The starting design is a 64-residue minibinder with two helices, set against an AsnC-type transcriptional regulator from the Terrabacteria group.

Target: MTSTHTTTERRYVDGRTLDEKDNIILDILEHNGRATLAQLAEAASLSISATQSRVQKLEKNGVIVGYRAIIHYPEQTTGTIHAFVSVTPLEYDENANIPEKLEHISGIDSCDAVSGSQVYVLTVTVPTVPQLEDLVTKIHRIVPSNVETTMVLHRYFPR

Starting design: SDEERRRRRRRYIRTARLAIRFIAASRAALARSPEGSRHAKAFRYQIRLLERSLRDTLRKLAAQ

A model of the two together, with the target as the first chain:
């Protein structure tokens, strides 16, 4: 939507640019999803009711997609496998809609189109090696492809 | 059917190969880690889980 030269990106809602107060609200919520309406109203110089209306509009129009807790999971208790799965389709098909076909499959966390020889890289989370193999088989069945799996041995930092 | 059995066997073989590769990589990472470190503990736990998965897979393969 907007250039990255500002600290607060402008976003289009129904083709319209968000205003300064919307951006103040979004910046705060991005760093503190538990910010109260009073905190947002004070920062944006709005009444509480005007602030609530703006937040509801941002949510309704999909500018705010959702909220989530950031949860610490000790490595010793998760037991799950995190992997990168590179998917290189055997044949180009501009009508294949590959990311759309993969979007709803349990265990796939993300799908990125990448530069280089690999076309898509997925991030996956599964509980066991057999379930990883099952997922790879499912991907291959949906998309005739070369599939390459790289297990995350350790994440040194989450950024 | 025989075809279903052959498909299950191939699946178990592929699964075992993944587990073996992941165990080897995890052991290499453990060897690079300081003894007693948090990272070494995590790699040992990971190896235990992978070895359990491999044992279960080999047991299923032997039952085919």

Binder helix 1 lies along a target helix, with Thr15, Leu18 and Ala19 around the target's Val129, and Arg11 and Arg14 forming salt bridges to its Asp134 and Glu133. Binder Phe22 and helix 2 cover the target's Met151, and helix 2 also reaches its Leu153 and His154. All structures and effects on binding here are computed, not measured, and may be mistaken.

## Mutant 1

Swapping arginine 14 to lysine, threonine 15 to methionine and alanine 19 to tryptophan makes predicted affinity fall sharply. No reliable pose emerges. Both Thr15 and Ala19 sit against the target's Val129, so larger side chains may crowd it.

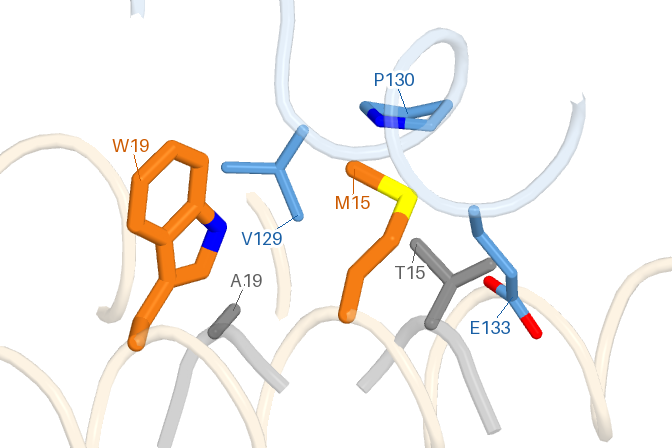
Methionine 15 and tryptophan 19 near target Val129, Pro130 and Glu133, with old side chains gray, new ones orange and target residues blue. These views use one predicted model apiece and draw its polar contacts as dashes; the text counts only contacts that most of the models share.

## Mutant 2

With arginine 21 to glycine, phenylalanine 43 to tyrosine and tyrosine 45 to glutamate, predicted affinity holds level. The binder gives up hydrogen bonds from position 21 to the target's Thr149 backbone and from 45 to its Gln76 backbone, suggesting neither is essential. Tyr43 keeps target Leu153 but loses His154. The incumbent, the best design so far, stays.

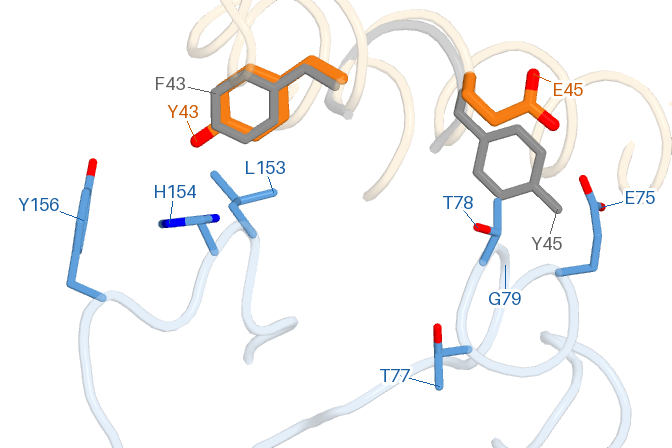
Tyrosine 43 and glutamate 45, with target Thr78, Leu153 and His154.

## Mutant 3

Arginine 11 to phenylalanine, serine 26 to asparagine, alanine 42 to aspartate and leucine 49 to asparagine are together computed to be favorable. On helix 1, Phe11 trades a salt bridge for contact with the target's Pro130, Glu133 and Asp134, plausibly shielding their nonpolar carbons. On helix 2, Asp42 moves from target Glu75 to Thr78, and Gln46 gains a hydrogen bond to the target's Thr80 backbone. Both asparagines only graze the surface. No swap is isolated, and all carry forward in the new incumbent.

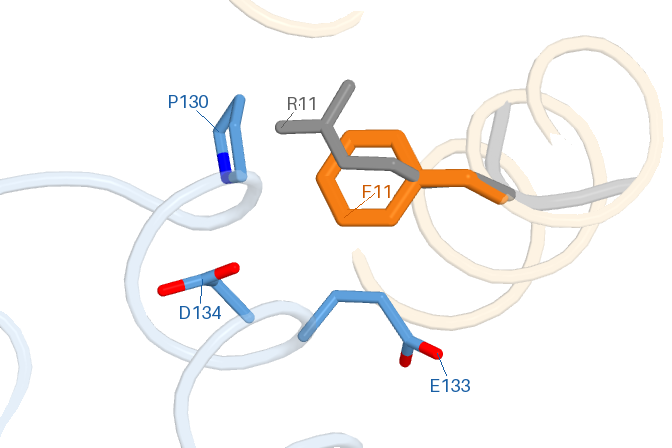
Arginine 11 to phenylalanine, beside target Pro130, Glu133 and Asp134.

## Mutant 4

Combining leucine 18 to tyrosine, asparagine 26 to arginine and glutamine 46 to histidine underperforms badly in silico. The binder cannot be placed with confidence. Its Leu18 nestles against the target's Val129, Leu132 and Glu133, where a ring may not fit, and histidine may miss Gln46's hydrogen bonds to the target's Thr78 and Thr80 backbone.

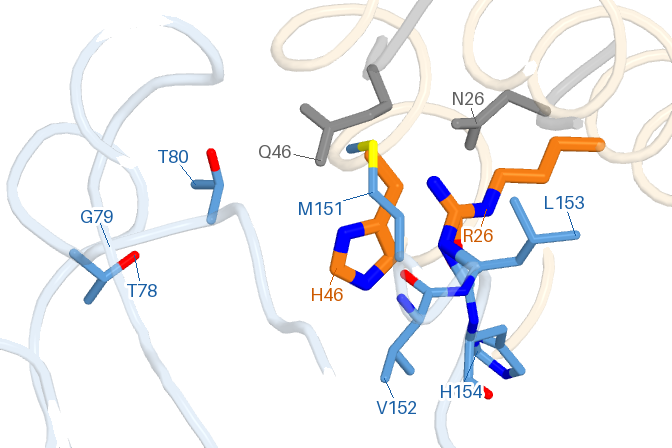
Histidine 46 and arginine 26, with target Thr78, Thr80, Met151 and Leu153.

## Mutant 5

Threonine 15 to valine, arginine 38 to aspartate and phenylalanine 43 to tyrosine are computed to be strongly unfavorable. The pose becomes uncertain. In the incumbent these positions touch the target's Val129 and Pro130, His72, and Leu153 respectively, which does not explain so large a loss.

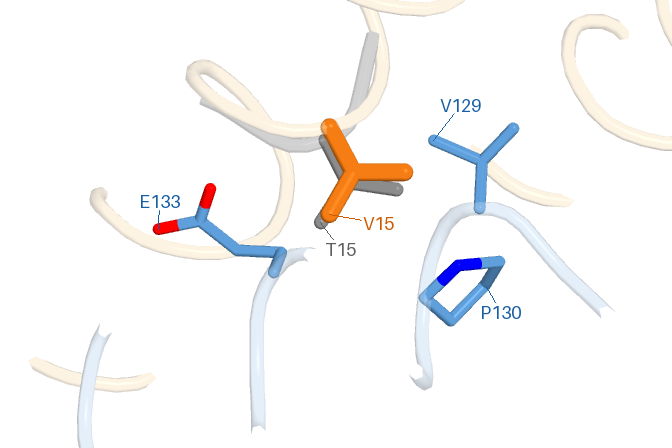
Threonine 15 to valine, overlaid on the earlier pose near target Val129, Pro130 and Glu133.

## Mutant 6

Threonine 15 to valine, now with arginine 38 to glutamate and tyrosine 45 to alanine, leaves predicted affinity essentially unchanged. Val15, similar in shape to threonine, keeps the target's Val129 and Pro130 and adds Glu133, so it is unlikely to explain mutant 5 alone. Positions 38 and 45 on helix 2 leave the interface at no apparent net cost. The incumbent stands.

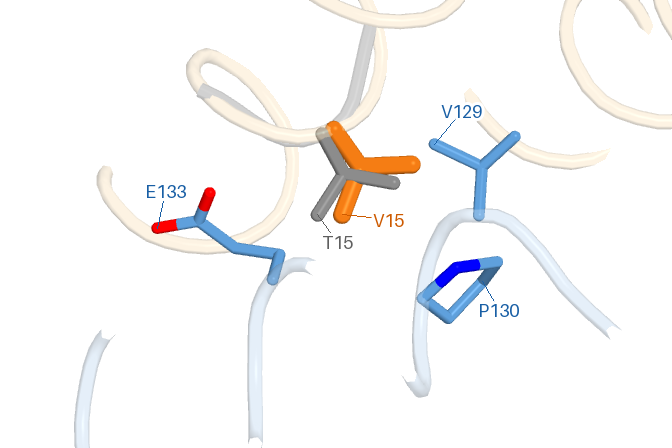
Threonine 15 to valine, against target Val129, Pro130 and Glu133.

## Mutant 7

After arginine 14 to valine, arginine 21 to alanine, aspartate 42 to proline and tyrosine 45 to aspartate, predicted affinity falls steeply. Val14 still touches the target's Glu133 but cannot form the salt bridge, and Asp45 brings like charge near its Glu75. Ala21 and Pro42 make no lasting contact, and the proline may also distort helix 2.

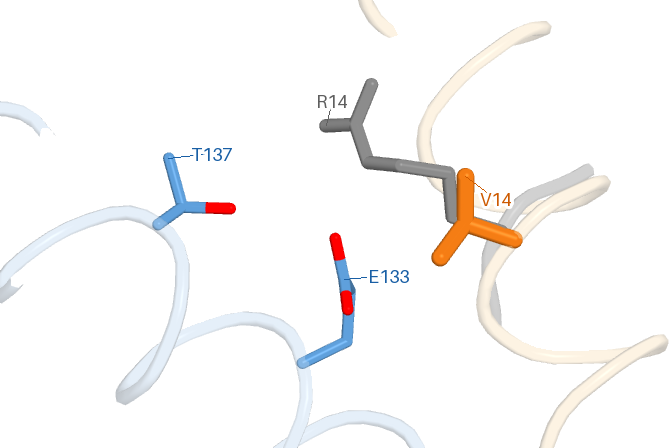
Arginine 14 to valine, near target Glu133 and Thr137.

## Mutant 8

The set of leucine 18 to tyrosine, alanine 29 to phenylalanine, aspartate 42 to glutamate and serine 53 to histidine underperforms by a wide margin in silico. No dependable pose remains. Crowding at binder position 18 is again a suspect, though rings also replace small residues that skim the target's Leu153 and Val129.

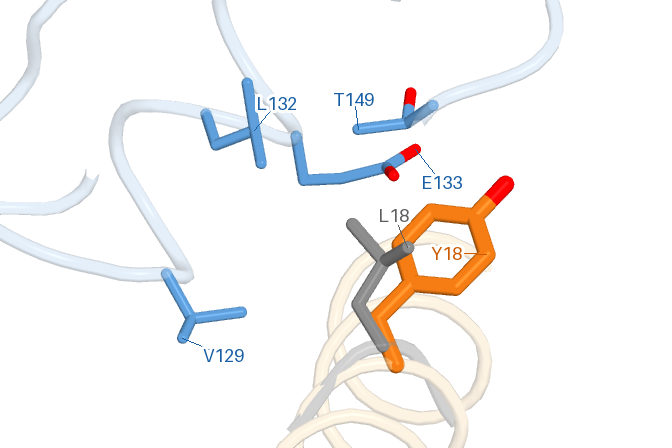
Leucine 18 to tyrosine, overlaid on the earlier pose near target Val129, Leu132 and Glu133.

## Mutant 9

Phenylalanine 22 to tyrosine, phenylalanine 43 to alanine and serine 53 to asparagine are computed to be unfavorable. Tyr22 keeps the target's Leu132 and Met151 and adds a hydrogen bond to Thr149, while Asn53 bonds to its Val129 backbone. Ala43, however, no longer reaches target Leu153, and that lost hydrophobic cover may outweigh the polar gains.

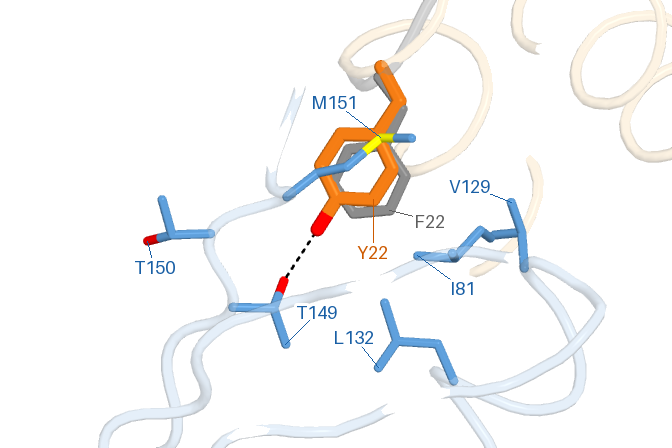
Phenylalanine 22 to tyrosine, among target Leu132, Thr149 and Met151.

## Mutant 10

Swapping arginine 21 to tyrosine, arginine 38 to asparagine and glutamine 46 to glutamate sends predicted affinity far down. The binder's placement is unresolved. Glutamate lacks the amide donor of Gln46, which bonds to the target's Thr78 and Thr80 backbone, and would put charge beside its Met151, a plausible cost.

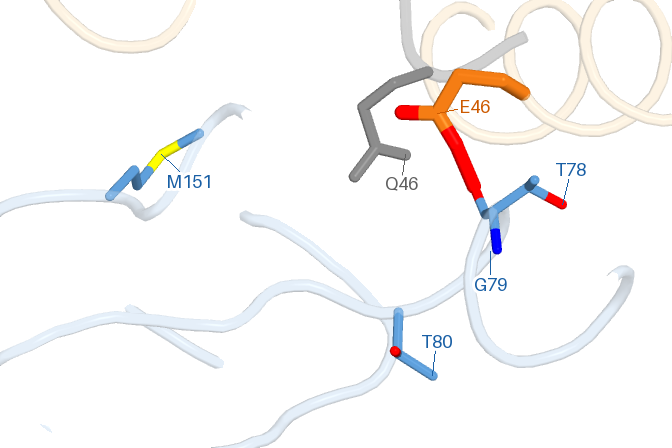
Glutamine 46 to glutamate, near target Thr78, Thr80 and Met151.

## Mutant 11

With histidine 39 to proline, phenylalanine 43 to tyrosine and glutamine 46 to asparagine, all on helix 2, predicted affinity rises. Pro39 loses a hydrogen bond to the target's His154 but rests against both that ring and Tyr156, while binder Asp42 now bonds to His154. Tyr43 spans target Leu153 and His154. The shorter Asn46 stays on target Met151 and switches its backbone bonding from Thr78 and Thr80 to Leu153, and binder Leu50 meets Met151 too. The helix appears better seated, though the credit cannot be divided. This becomes the incumbent.

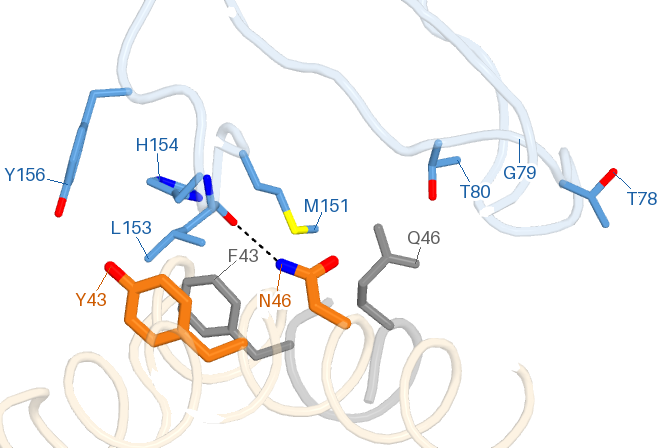
Asparagine 46 and tyrosine 43, with target Met151, Leu153 and His154.

## Mutant 12

Leucine 18 to phenylalanine, proline 39 to isoleucine and leucine 50 to glutamine prove highly unfavorable in the computation. No trustworthy pose is found. Every ring tried at binder position 18 has now accompanied this result, though never alone. Gln50 would also put a polar group against the target's Met151.

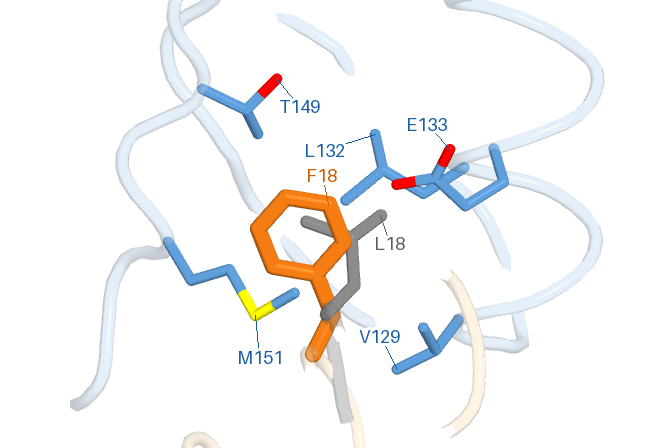
Leucine 18 to phenylalanine, near target Val129, Leu132 and Met151.

## Mutant 13

The mutant with phenylalanine 22 to methionine, tyrosine 45 to phenylalanine, leucine 50 to glutamate and threonine 57 to alanine underperforms severely in silico. The pose shifts. Met22 exchanges the target's Leu132 for Ile81 and Val129, and both Glu50 and Asn46 lose its Met151, suggesting this greasy patch suits charge poorly. Phe45 drops a hydrogen bond to the target's Glu75 backbone, and Ala57 loses a faint touch on Pro130.

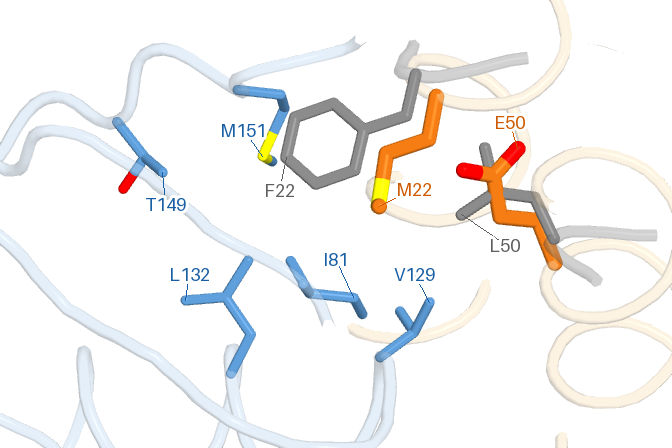
Methionine 22 and glutamate 50, with target Ile81, Val129, Leu132 and Met151.

## Mutant 14

Arginine 14 to glutamate, threonine 15 to proline, arginine 38 to aspartate and lysine 41 to methionine bring a large fall in predicted affinity. Glu14 loses the salt bridge to the target's Glu133, Pro15 leaves its Val129, and binder Phe11 lifts away, perhaps through charge repulsion and a disturbed helix 1. Asp38 removes a like-charge pairing with target Arg159, but it and Met41 only brush the surface.

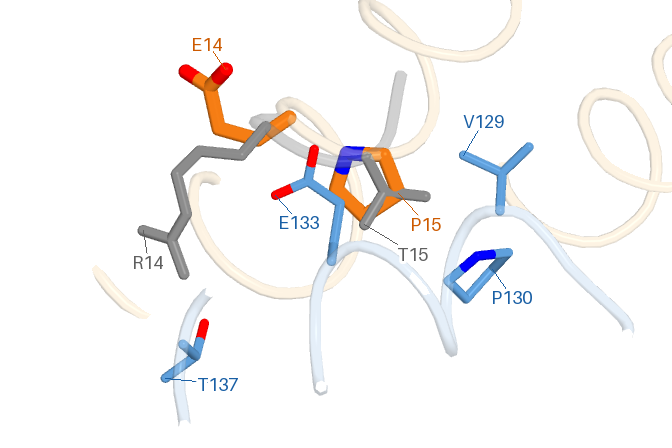
Proline 15 and glutamate 14, near target Val129, Pro130 and Glu133.

## Mutant 15

Together, alanine 25 to isoleucine, arginine 38 to asparagine, tyrosine 43 to aspartate and leucine 50 to methionine underperform in silico. The binder adopts a different pose. Ile25 and Met50 broaden their contacts, and Asn38 bonds to the target's His72. Asp43 abandons target Leu153 and His154 for a salt bridge to Arg159, so, as in mutant 9, the missing ring may be the cost.

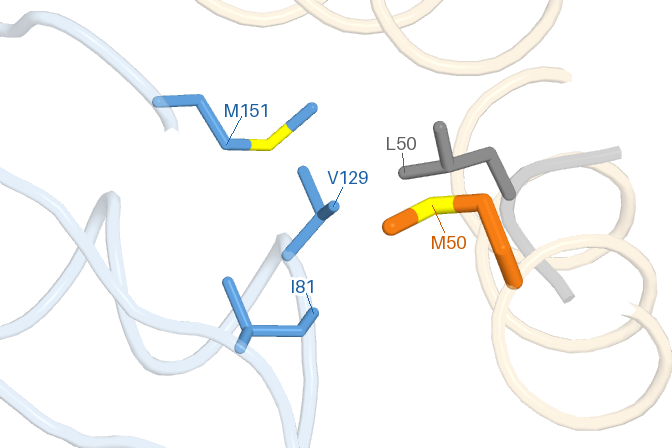
Leucine 50 to methionine, beside target Ile81, Val129 and Met151.

## Mutant 16

Phenylalanine 11 to valine, arginine 21 to lysine, phenylalanine 22 to methionine and proline 39 to serine make predicted affinity fall heavily. Val11 merely grazes the target's Glu133, Met22 loses its Leu132, and Ser39 loses its Tyr156, while Lys21 stays marginal. Thinner packing on both helices is the likely cause.

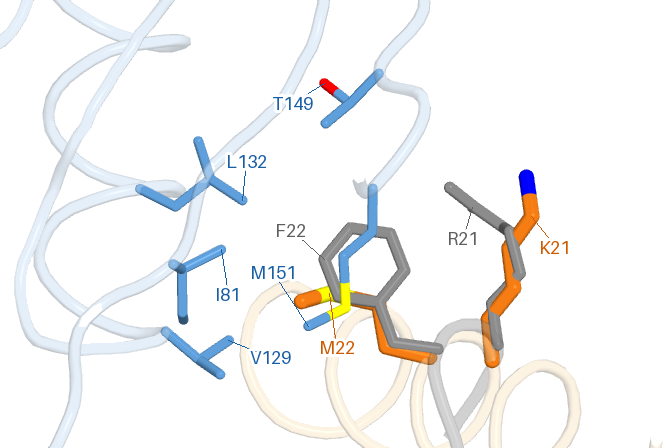
Methionine 22 and lysine 21, near target Leu132, Thr149 and Met151.

## What the target wants

The best design is mutant 11, which includes the swaps of mutant 3 and far outperforms the start in silico, with a confidently predicted interface.

Final design: SDEERRRRRRFYIRTARLAIRFIAANRAALARSPEGSRPAKDYRYNIRNLERSLRDTLRKLAAQ

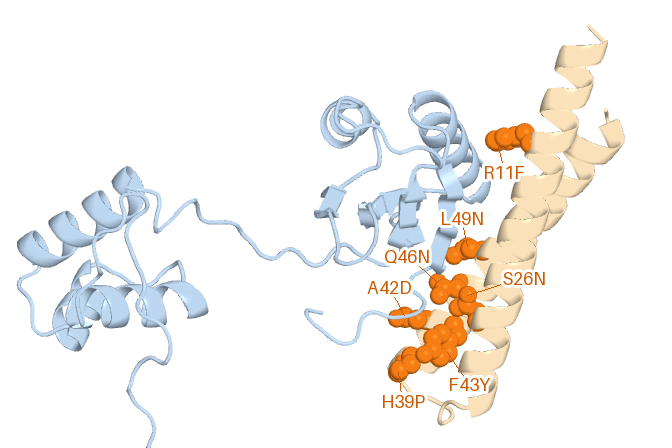
The final complex, target pale blue and binder pale orange, with side chains that differ from the start as orange spheres.

Because the swaps came in groups, preferences at single positions are inferences. On binder helix 1, the predictions favor phenylalanine at 11 over the target's Pro130, and arginine at 14 paired with its Glu133. Around target Val129 they favor threonine or valine at 15, leucine at 18 and alanine at 19, with phenylalanine at 22 bridging Leu132 and Met151.

On helix 2 they favor proline at 39, aspartate at 42 and an aromatic ring at 43 along the target's Leu153, His154 and Tyr156. A neutral amide at 46 bonds to target backbone, and leucine at 50 covers Met151. Binder positions 21, 38 and 45 seem more forgiving, though aspartate at 38 or 45 appears only in poor mutants.

The predictions argue against rings at 18, extra bulk at 15 and 19, and polar or charged groups at 50. They also argue against giving up the arginine at 14 or the rings at 11, 22 and 43.